Biochemist: A tyrosine sits on one of the target's loops, between a lysine and an aspartate. It belongs to a cyanovirin-N domain-containing protein from Rhizoctonia solani, and facing it is an 84-residue minibinder.

The target sequence is: MPDLRSFDTCQNMRIKQYNWLVATTTTHSGQEAESEIDLNEFIGMGGVKAYWGGRNLSLFSTHLRMDGTVLQFTMVKMSGPKYDPIIEYEDGSINLKEHIWVDHEGKLVYVS

The starting binder is: GKEEEAEIVLKLLEYLVKILEERKDKYKDIYEFFKDLLEEIKKMSKEKRVRTLLRFKSFILAQAENYFPSDPEVMEGIYEILNQ

Predicted complex (target, then binder):
Amino acid sequence: MPDLRSFDTCQNMRIKQYNWLVATTTTHSGQEAESEIDLNEFIGMGGVKAYWGGRNLSLFSTHLRMDGTVLQFTMVKMSGPKYDPIIEYEDGSINLKEHIWVDHEGKLVYVS
Amino acid sequence: GKEEEAEIVLKLLEYLVKILEERKDKYKDIYEFFKDLLEEIKKMSKEKRVRTLLRFKSFILAQAENYFPSDPEVMEGIYEILNQ
């Protein structure tokens, strides 16, 4: 495995648009870098919570925002028939340091 | 009434599908969802179409705001449709 640093070493964590995690990272030599990663590539929304290894988190969530290393959002919970659902909204969160790391070049990476 | 409200939601959905189609590589997930919903609605009876549109109204509005919060042309178009 490459030598990875924790996501909690990053600064200025924020969401760009509806789906991009952006952060100020450091390279192994200590230089600051900006890095972006598309959360929709590895987080999904299943029923009642976000889960790692899924896709398209933003389809069933809104208002993605960061609080430190924790991604916060409003879940869009659909139940019942596909074209006649009951739709409810509930706050949710997932701690991105569980699977987001910083590589040697200062890039944000997803590790399953 | 409900039929008039559903007609407004239908126009909103049609508008959003048009906007998203022009940008479908960037917005693939929501474009495909709204497009599939619109196509399915066109196959429904009048009564089912009205109910489905009203059920999805809040979702359509929430995701429009979520995907285009800083796009004044899109938001103005939404406003015009909602105030018909």
């Amino acid at each position: 495995m490459p030598d990875l640093r924790s996501f909690d070493t990053c600064q200025n964590m924020r969401i760009k648009q509806y789906n991009w995690l952006v952060a100020t990272t450091t390279t192994h030599s200590g230089q600051e870098a900006e890095s972006e990663i598309d959360l929709n590539e590895f987080i999904g929304m299943g029923g009642v919570k976000a889960y790692w290894g899924g896709r398209n988190l933003s389809l069933f969530s809104t208002h993605l925002r960061m609080d430190g290393t924790v991604l916060q959002f409003t879940m869009v919970k659909m139940s019942g028939p596909k074209y006649d659902p009951i739709i409810e909204y509930e706050d949710g969160s997932i701690n991105l340091k569980e699977h987001i790391w910083v590589d040697h070049e200062g890039k944000l990476v997803y590790v399953s | 009434g409900k039929e008039e409200e559903a007609e407004i939601v239908l126009k909103l959905l049609e508008y959003l599908v048009k906007i998203l189609e022009e940008r479908k590589d960037k917005y693939k997930d929501i474009y495909e969802f709204f497009k599939d919903l619109l196509e399915e609605i066109k196959k429904m009876s009048k009564e089912k179409r009205v109910r489905t549109l009203l059920r999805f109204k809040s979702f359509i509005l929430a995701q429009a705001e979520n995907y285009f919060p800083s796009d004044p042309e899109v938001m103005e178009g939404i406003y015009e449709i909602l105030n018909q």

Structural biologist: That is the target's Tyr83, and the binder meets its site mainly with two helices. All the structures and effects on binding here come from a prediction model, with no laboratory measurement behind them. Each round is compared with the reference, the best design so far.

Biochemist: The first swap is F33L, in the binder's first helix.

Structural biologist: It comes out behind in the prediction. Phe33 lies against the target's Leu59, Phe60 and Met78, whereas leucine no longer reaches Met78. A broad ring probably covers this hydrophobic patch better. The starting design remains the reference.

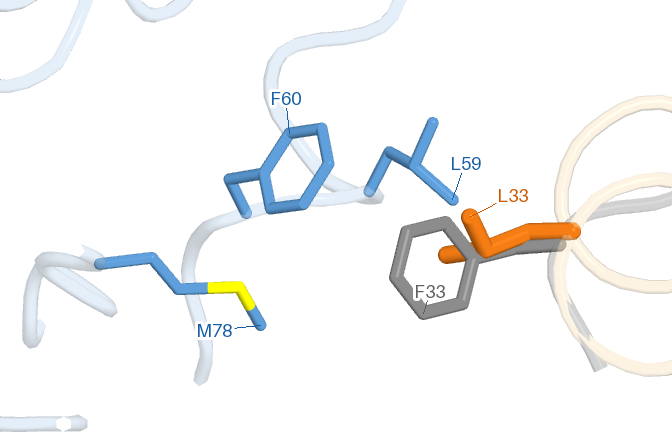
F33L beside the target's Leu59, Phe60 and Met78, with the old side chain in gray, the new one in orange and target residues in blue. The close-ups each come from a single predicted structure, whose polar contacts are dashed; only those that persist from model to model count as bonds in the text.

Biochemist: What about F33Y together with N66Q, in the second helix?

Structural biologist: Predicted affinity rises, and both swaps enter the reference. Tyr33 keeps a ring against the target's Leu59 and Phe60, though it too gives up Met78. The longer Gln66 still touches the target's Thr62, adds Tyr18, and trades a hydrogen bond to the His63 backbone for bonds to the backbone of Ser58 and Ser61. Elsewhere, binder Asp29 gains a salt bridge to target Arg55, and binder Phe34 and Phe59 gain packing, while binder Phe56 leaves target Tyr83. Neither swap can take the credit alone.

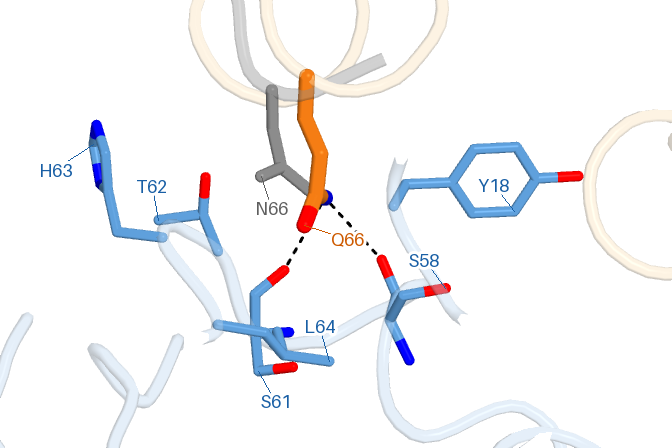
N66Q among the target's Tyr18, Ser58, Ser61, Thr62 and His63.

Biochemist: And D29E, in the first helix?

Structural biologist: Predicted affinity holds steady, so Asp29 stays. Glutamate still rests on the target's Asn56 but loses the hydrogen bond to it and the salt bridge to the target's Arg55. Those bonds appear dispensable, at least with an acid still here.

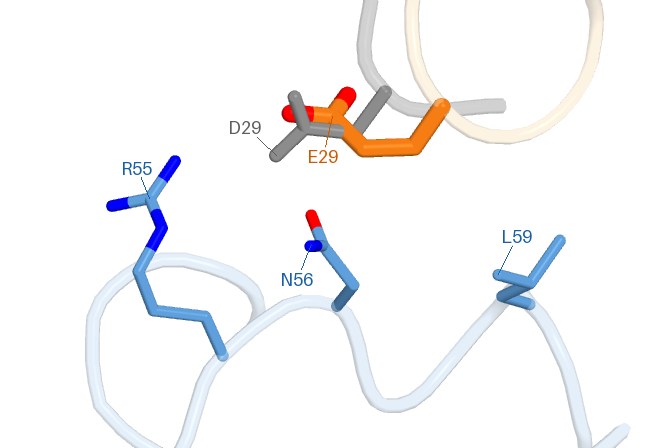
D29E near the target's Arg55, Asn56 and Leu59.

Biochemist: What does F56N do in the second helix?

Structural biologist: It comes out far behind in the prediction. The binder's Phe56 covers the target's Met78, Pro85 and Ile87, while asparagine only grazes the latter two, and several other contacts slip away. A small polar amide seems a poor substitute for a ring on such a greasy surface.

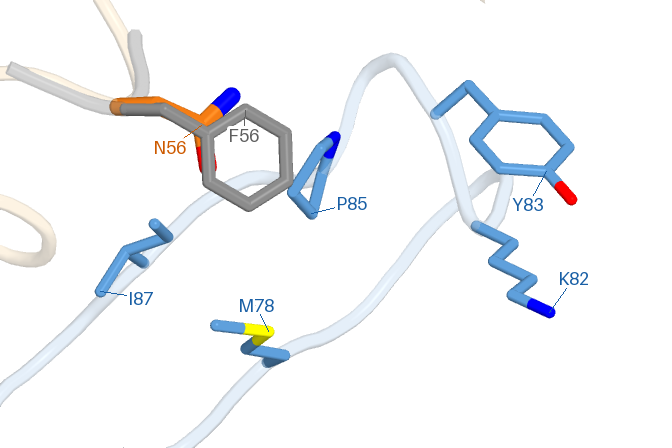
F56N facing the target's Met78, Pro85 and Ile87.

Biochemist: Back in the first helix, how does D29H fare?

Structural biologist: Predicted affinity falls. Histidine loses the same bonds to the target's Arg55 and Asn56 that glutamate does, so those losses cannot be the whole explanation. The difference may be the missing negative charge near the arginine, or the ring's shape.

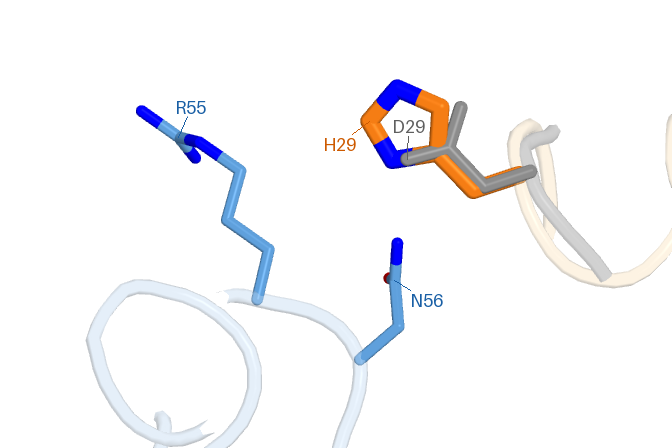
D29H beside the target's Arg55 and Asn56.

Biochemist: Further along that helix comes D36E.

Structural biologist: The prediction puts it level with the reference, and it is not kept. The binder's Asp36 hardly reaches the target's Tyr83, whereas glutamate hydrogen-bonds to it and forms a salt bridge with Lys82. Such bonds may only repay the cost of shedding water and fixing a flexible side chain.

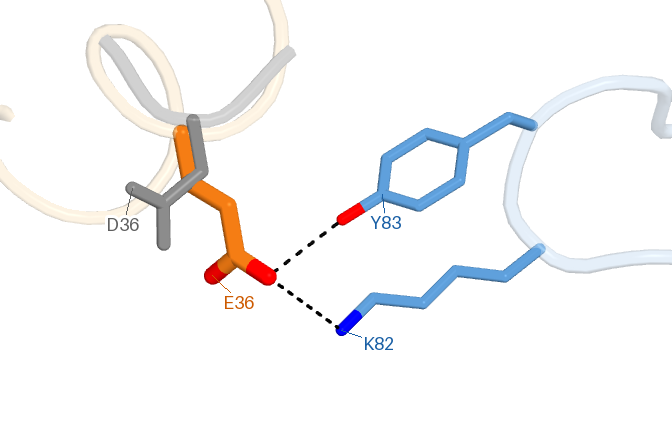
D36E with the target's Lys82 and Tyr83.

Biochemist: One turn on, what happens with E40M?

Structural biologist: Predicted affinity falls sharply. The binder's Glu40 lies against the target's Tyr83, but with methionine the model cannot place the binder reliably, so there are no new contacts to interpret. Methionine offers similar reach without the charge, which hints that the carboxylate matters.

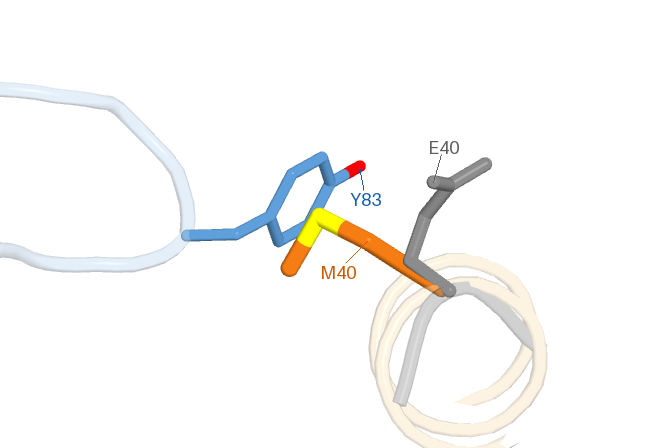
E40M near the target's Tyr83, with the variant laid onto the earlier design's pose.

Biochemist: How about Y27F, also in the first helix?

Structural biologist: That comes out ahead in the prediction and becomes the reference. Both rings lie against the target's Tyr18, so the contacts don't explain the gain. Perhaps the hydroxyl pays a price for leaving water without finding a partner.

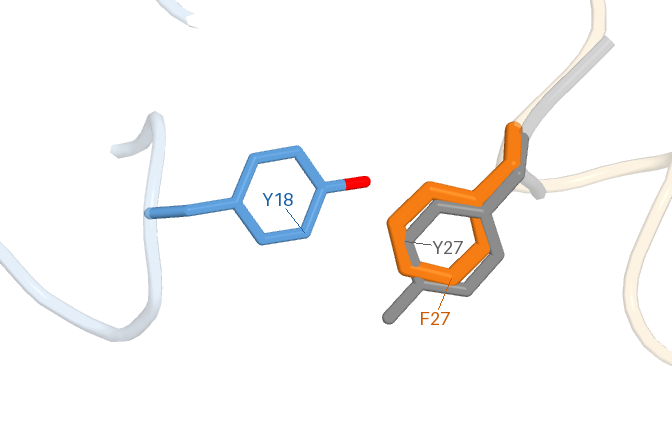
Y27F next to the target's Tyr18.

Biochemist: In the second helix, the next swap is S58R.

Structural biologist: Up goes the predicted affinity, and Arg58 is carried forward. The binder's serine only brushes the target's Tyr89 in the reference, while arginine is long enough to lie against it. Its flat, charged tip is a plausible partner for an aromatic ring. Binder Lys48 also picks up contact with target Asp84.

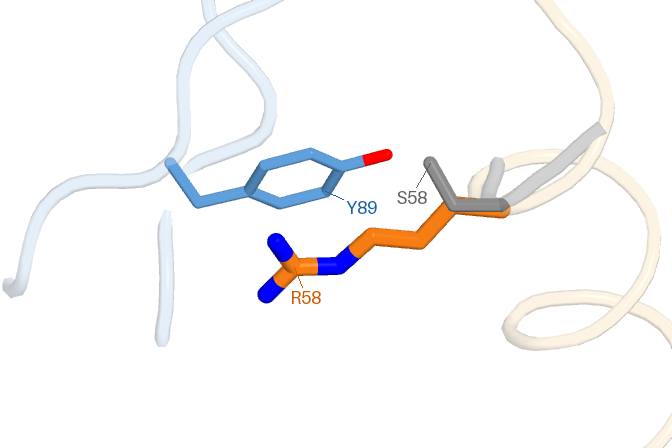
S58R beside the target's Tyr89.

Biochemist: What does I30L bring to the first helix?

Structural biologist: No real change in predicted affinity, so Ile30 stays. Leucine makes only glancing contact with the target's Leu59, where isoleucine sits snugly. Binder Phe34 loses that residue too, and binder Gln63 and Tyr67 lose hydrogen bonds to the target's backbone. The contacts don't explain why this costs so little.

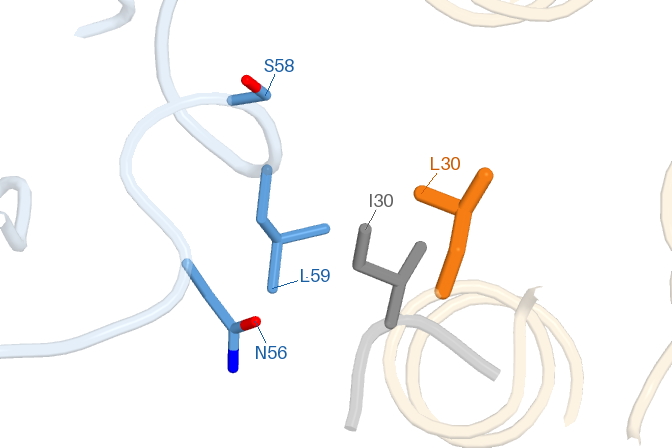
I30L near the target's Asn56, Ser58 and Leu59.

Biochemist: This round pairs K26L with F27M in the same helix.

Structural biologist: The pair comes out neither ahead nor behind in the prediction, and the reference is unchanged. Binder residue 26 skims the target's Tyr18 as either lysine or leucine, and Met27 rests on it as Phe27 does. A ring may be optional at 27, though the swaps could offset each other.

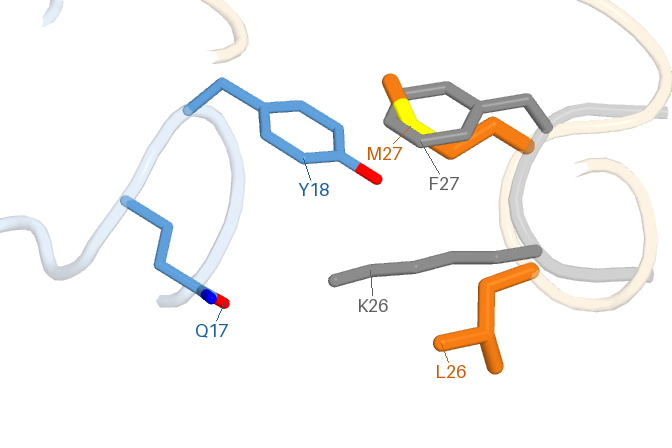
K26L and F27M by the target's Gln17 and Tyr18.

Biochemist: And Q66L, in the second helix?

Structural biologist: Here predicted affinity falls steeply. The binder's Gln66 touches the target's Tyr18 and Thr62 and hydrogen-bonds to the backbone of Ser58 and Ser61. The leucine variant has no trustworthy placement, but its side chain cannot form hydrogen bonds, which is a likely cause.

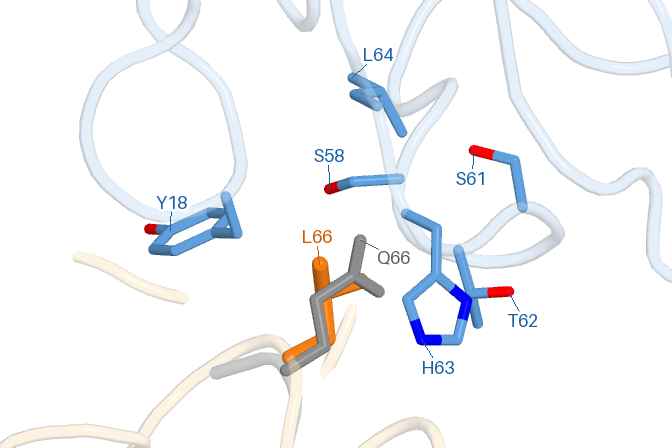
Q66L near the target's Tyr18, Ser58, Ser61 and Thr62, with the variant laid onto the earlier design's pose.

Biochemist: What if R58G and Q66N are made together?

Structural biologist: The design ends up far behind in the prediction. Binder Gly58 has no side chain to lay on the target's Tyr89, and glycine tends to loosen helices. Binder Asn66 keeps the bond to the target's Ser61 backbone but loses Ser58, Tyr18 and Thr62, and binder Lys48 leaves target Asp84. Both swaps shorten the binder's reach, and their effects cannot be separated.

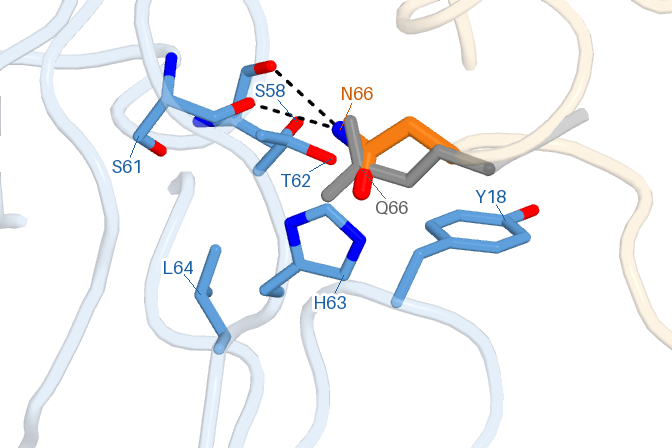
Q66N among the target's Tyr18, Ser58, Ser61 and Thr62.

Biochemist: Next is E40I with R58L, one in each helix.

Structural biologist: There is a large fall in predicted affinity. The binder's Glu40 and Arg58 meet the target's Tyr83 and Tyr89 respectively, and with both charges replaced by branched hydrocarbon, the model finds no convincing arrangement. Either swap could be responsible.

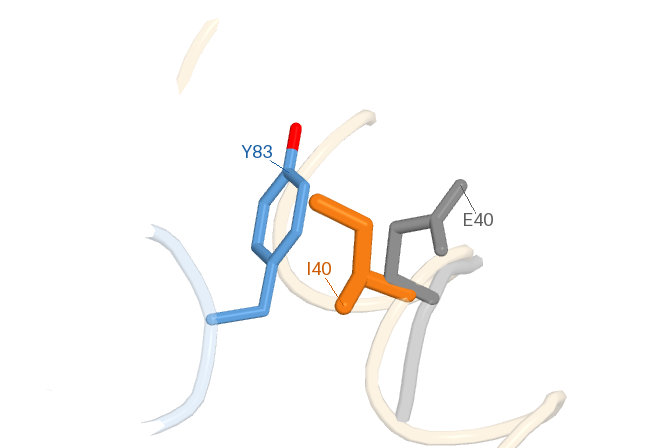
E40I near the target's Tyr83, with the variant laid onto the earlier design's pose.

Biochemist: How does the second helix take F56I?

Structural biologist: Predicted affinity falls a long way. The complex is too uncertain to show what replaces the binder ring's contacts with the target's Met78, Pro85 and Ile87. Since asparagine also does badly, I infer that this spot needs phenylalanine's size and flat shape as well as its hydrophobicity.

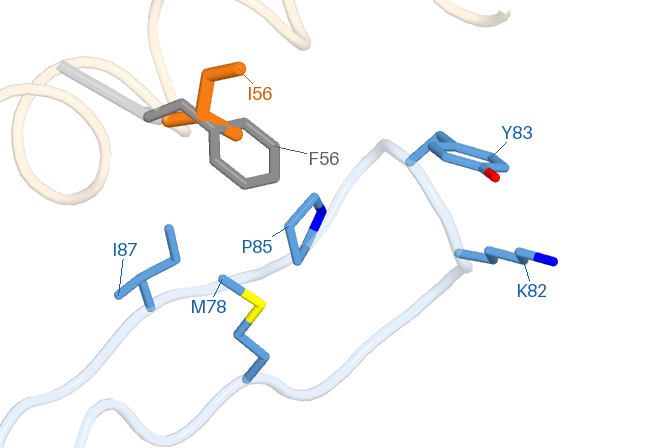
F56I with the target's Met78, Pro85 and Ile87.

Biochemist: Then L37F in the first helix, combined with R58L?

Structural biologist: Those come out far behind in the prediction. In the reference, binder Leu37 meets target Tyr83 and binder Arg58 meets Tyr89, but this variant cannot be positioned with confidence. A larger ring might crowd Tyr83, though leucine at 58 could equally be the cause.

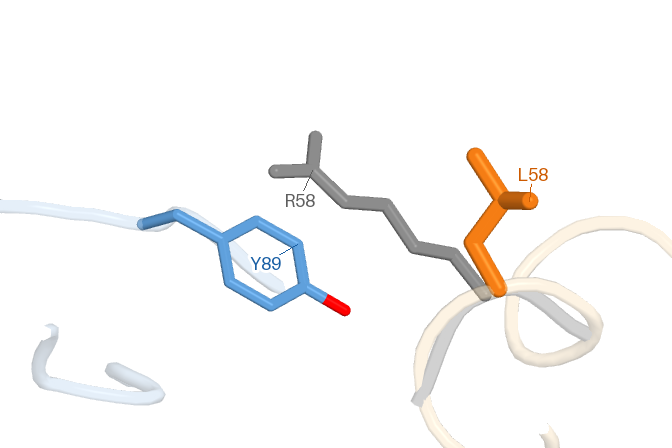
R58L near the target's Tyr89, with the variant laid onto the earlier design's pose.

Biochemist: What about E40V on its own?

Structural biologist: Again predicted affinity falls heavily. Valine keeps the contact with the target's Tyr83 and adds Lys82, while binder Met44 gains target Pro85 and binder Phe59 loses target Phe60. That hardly explains so large a drop. Every replacement at 40 removes the negative charge, which may suit the neighbourhood of Lys82, although no salt bridge from Glu40 appears.

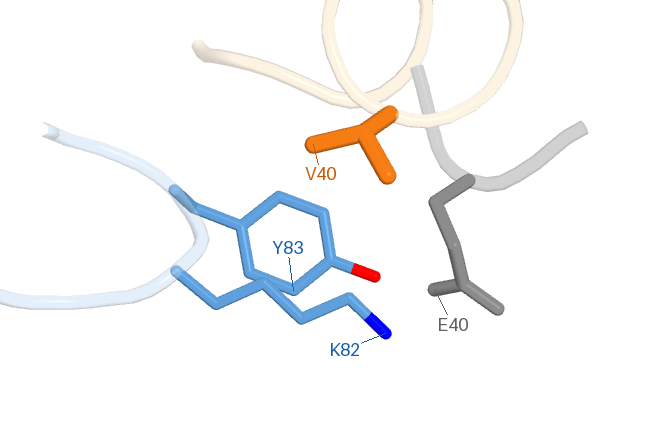
E40V beside the target's Lys82 and Tyr83.

Biochemist: And Q63K, in the second helix?

Structural biologist: It comes out behind in the prediction. Lysine hydrogen-bonds to the backbone of the target's Ser58, Leu59 and Ser61, just as glutamine does. Binder Lys26 gains a backbone hydrogen bond with target Tyr18, but binder Lys48, Phe59 and Gln66 each lose packing. A charge may be costlier to tuck in here than a neutral amide.

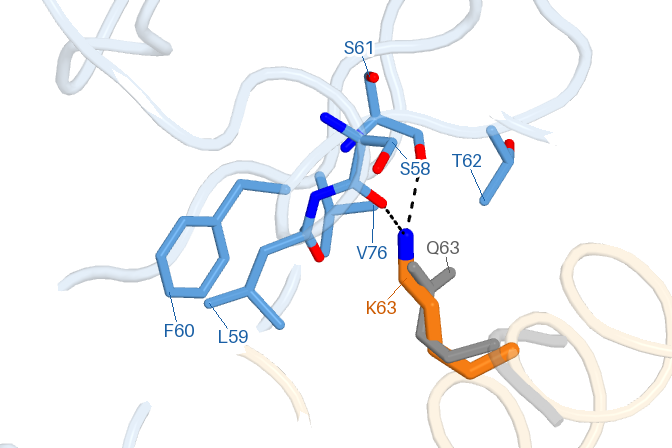
Q63K by the target's Ser58, Leu59, Phe60 and Ser61.

Biochemist: What does R58W do in that helix?

Structural biologist: Predicted affinity falls markedly. Despite its size, tryptophan scarcely meets the target's Tyr89. Binder Ile30 loses target Leu59, and binder Gln63 gains packing there but drops its bond to the target's Ser61 backbone. Bulk apparently cannot replace arginine's flexible reach and charge.

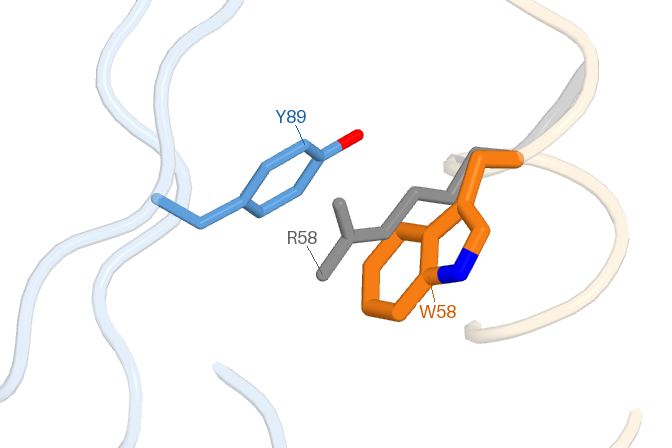
R58W next to the target's Tyr89.

Biochemist: Which design is the best overall?

Structural biologist: The one carrying Y27F, F33Y, S58R and N66Q. It comes out far ahead of the start in the prediction, with a confidently modelled interface, though whether it really binds is unknown.

Its sequence is: GKEEEAEIVLKLLEYLVKILEERKDKFKDIYEYFKDLLEEIKKMSKEKRVRTLLRFKRFILAQAEQYFPSDPEVMEGIYEILNQ

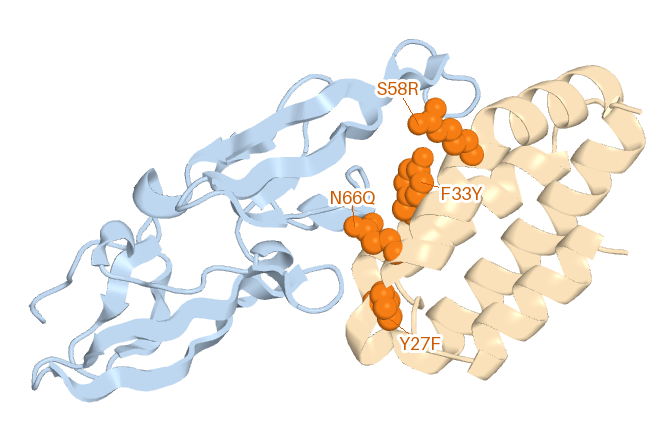
The whole final complex, with the target in pale blue, the binder in pale orange and the side chains that differ from the start as orange spheres.

Biochemist: So what does this target want from a binder?

Structural biologist: The predictions favor rings on its hydrophobic surface: binder Phe56 over the target's Met78, Pro85 and Ile87, and an aromatic at binder position 33 against the target's Leu59 and Phe60. Binder Phe59 also covers that surface, though no round varies it. Against the target's Tyr18, they prefer phenylalanine to tyrosine at binder position 27.

They also favor well-placed polar side chains: the binder's Gln63 and Gln66 along the target's backbone from Ser58 to Ser61, Glu40 beside the target's Tyr83, and Arg58 against the target's Tyr89. An acid suits binder position 29, while conservative swaps at 30 and 36 make little predicted difference.

What they disfavor in the binder is losing the ring at 33 or 56, a hydrophobic residue at 40, histidine at 29, tryptophan at 58, lysine at 63 and leucine at 66.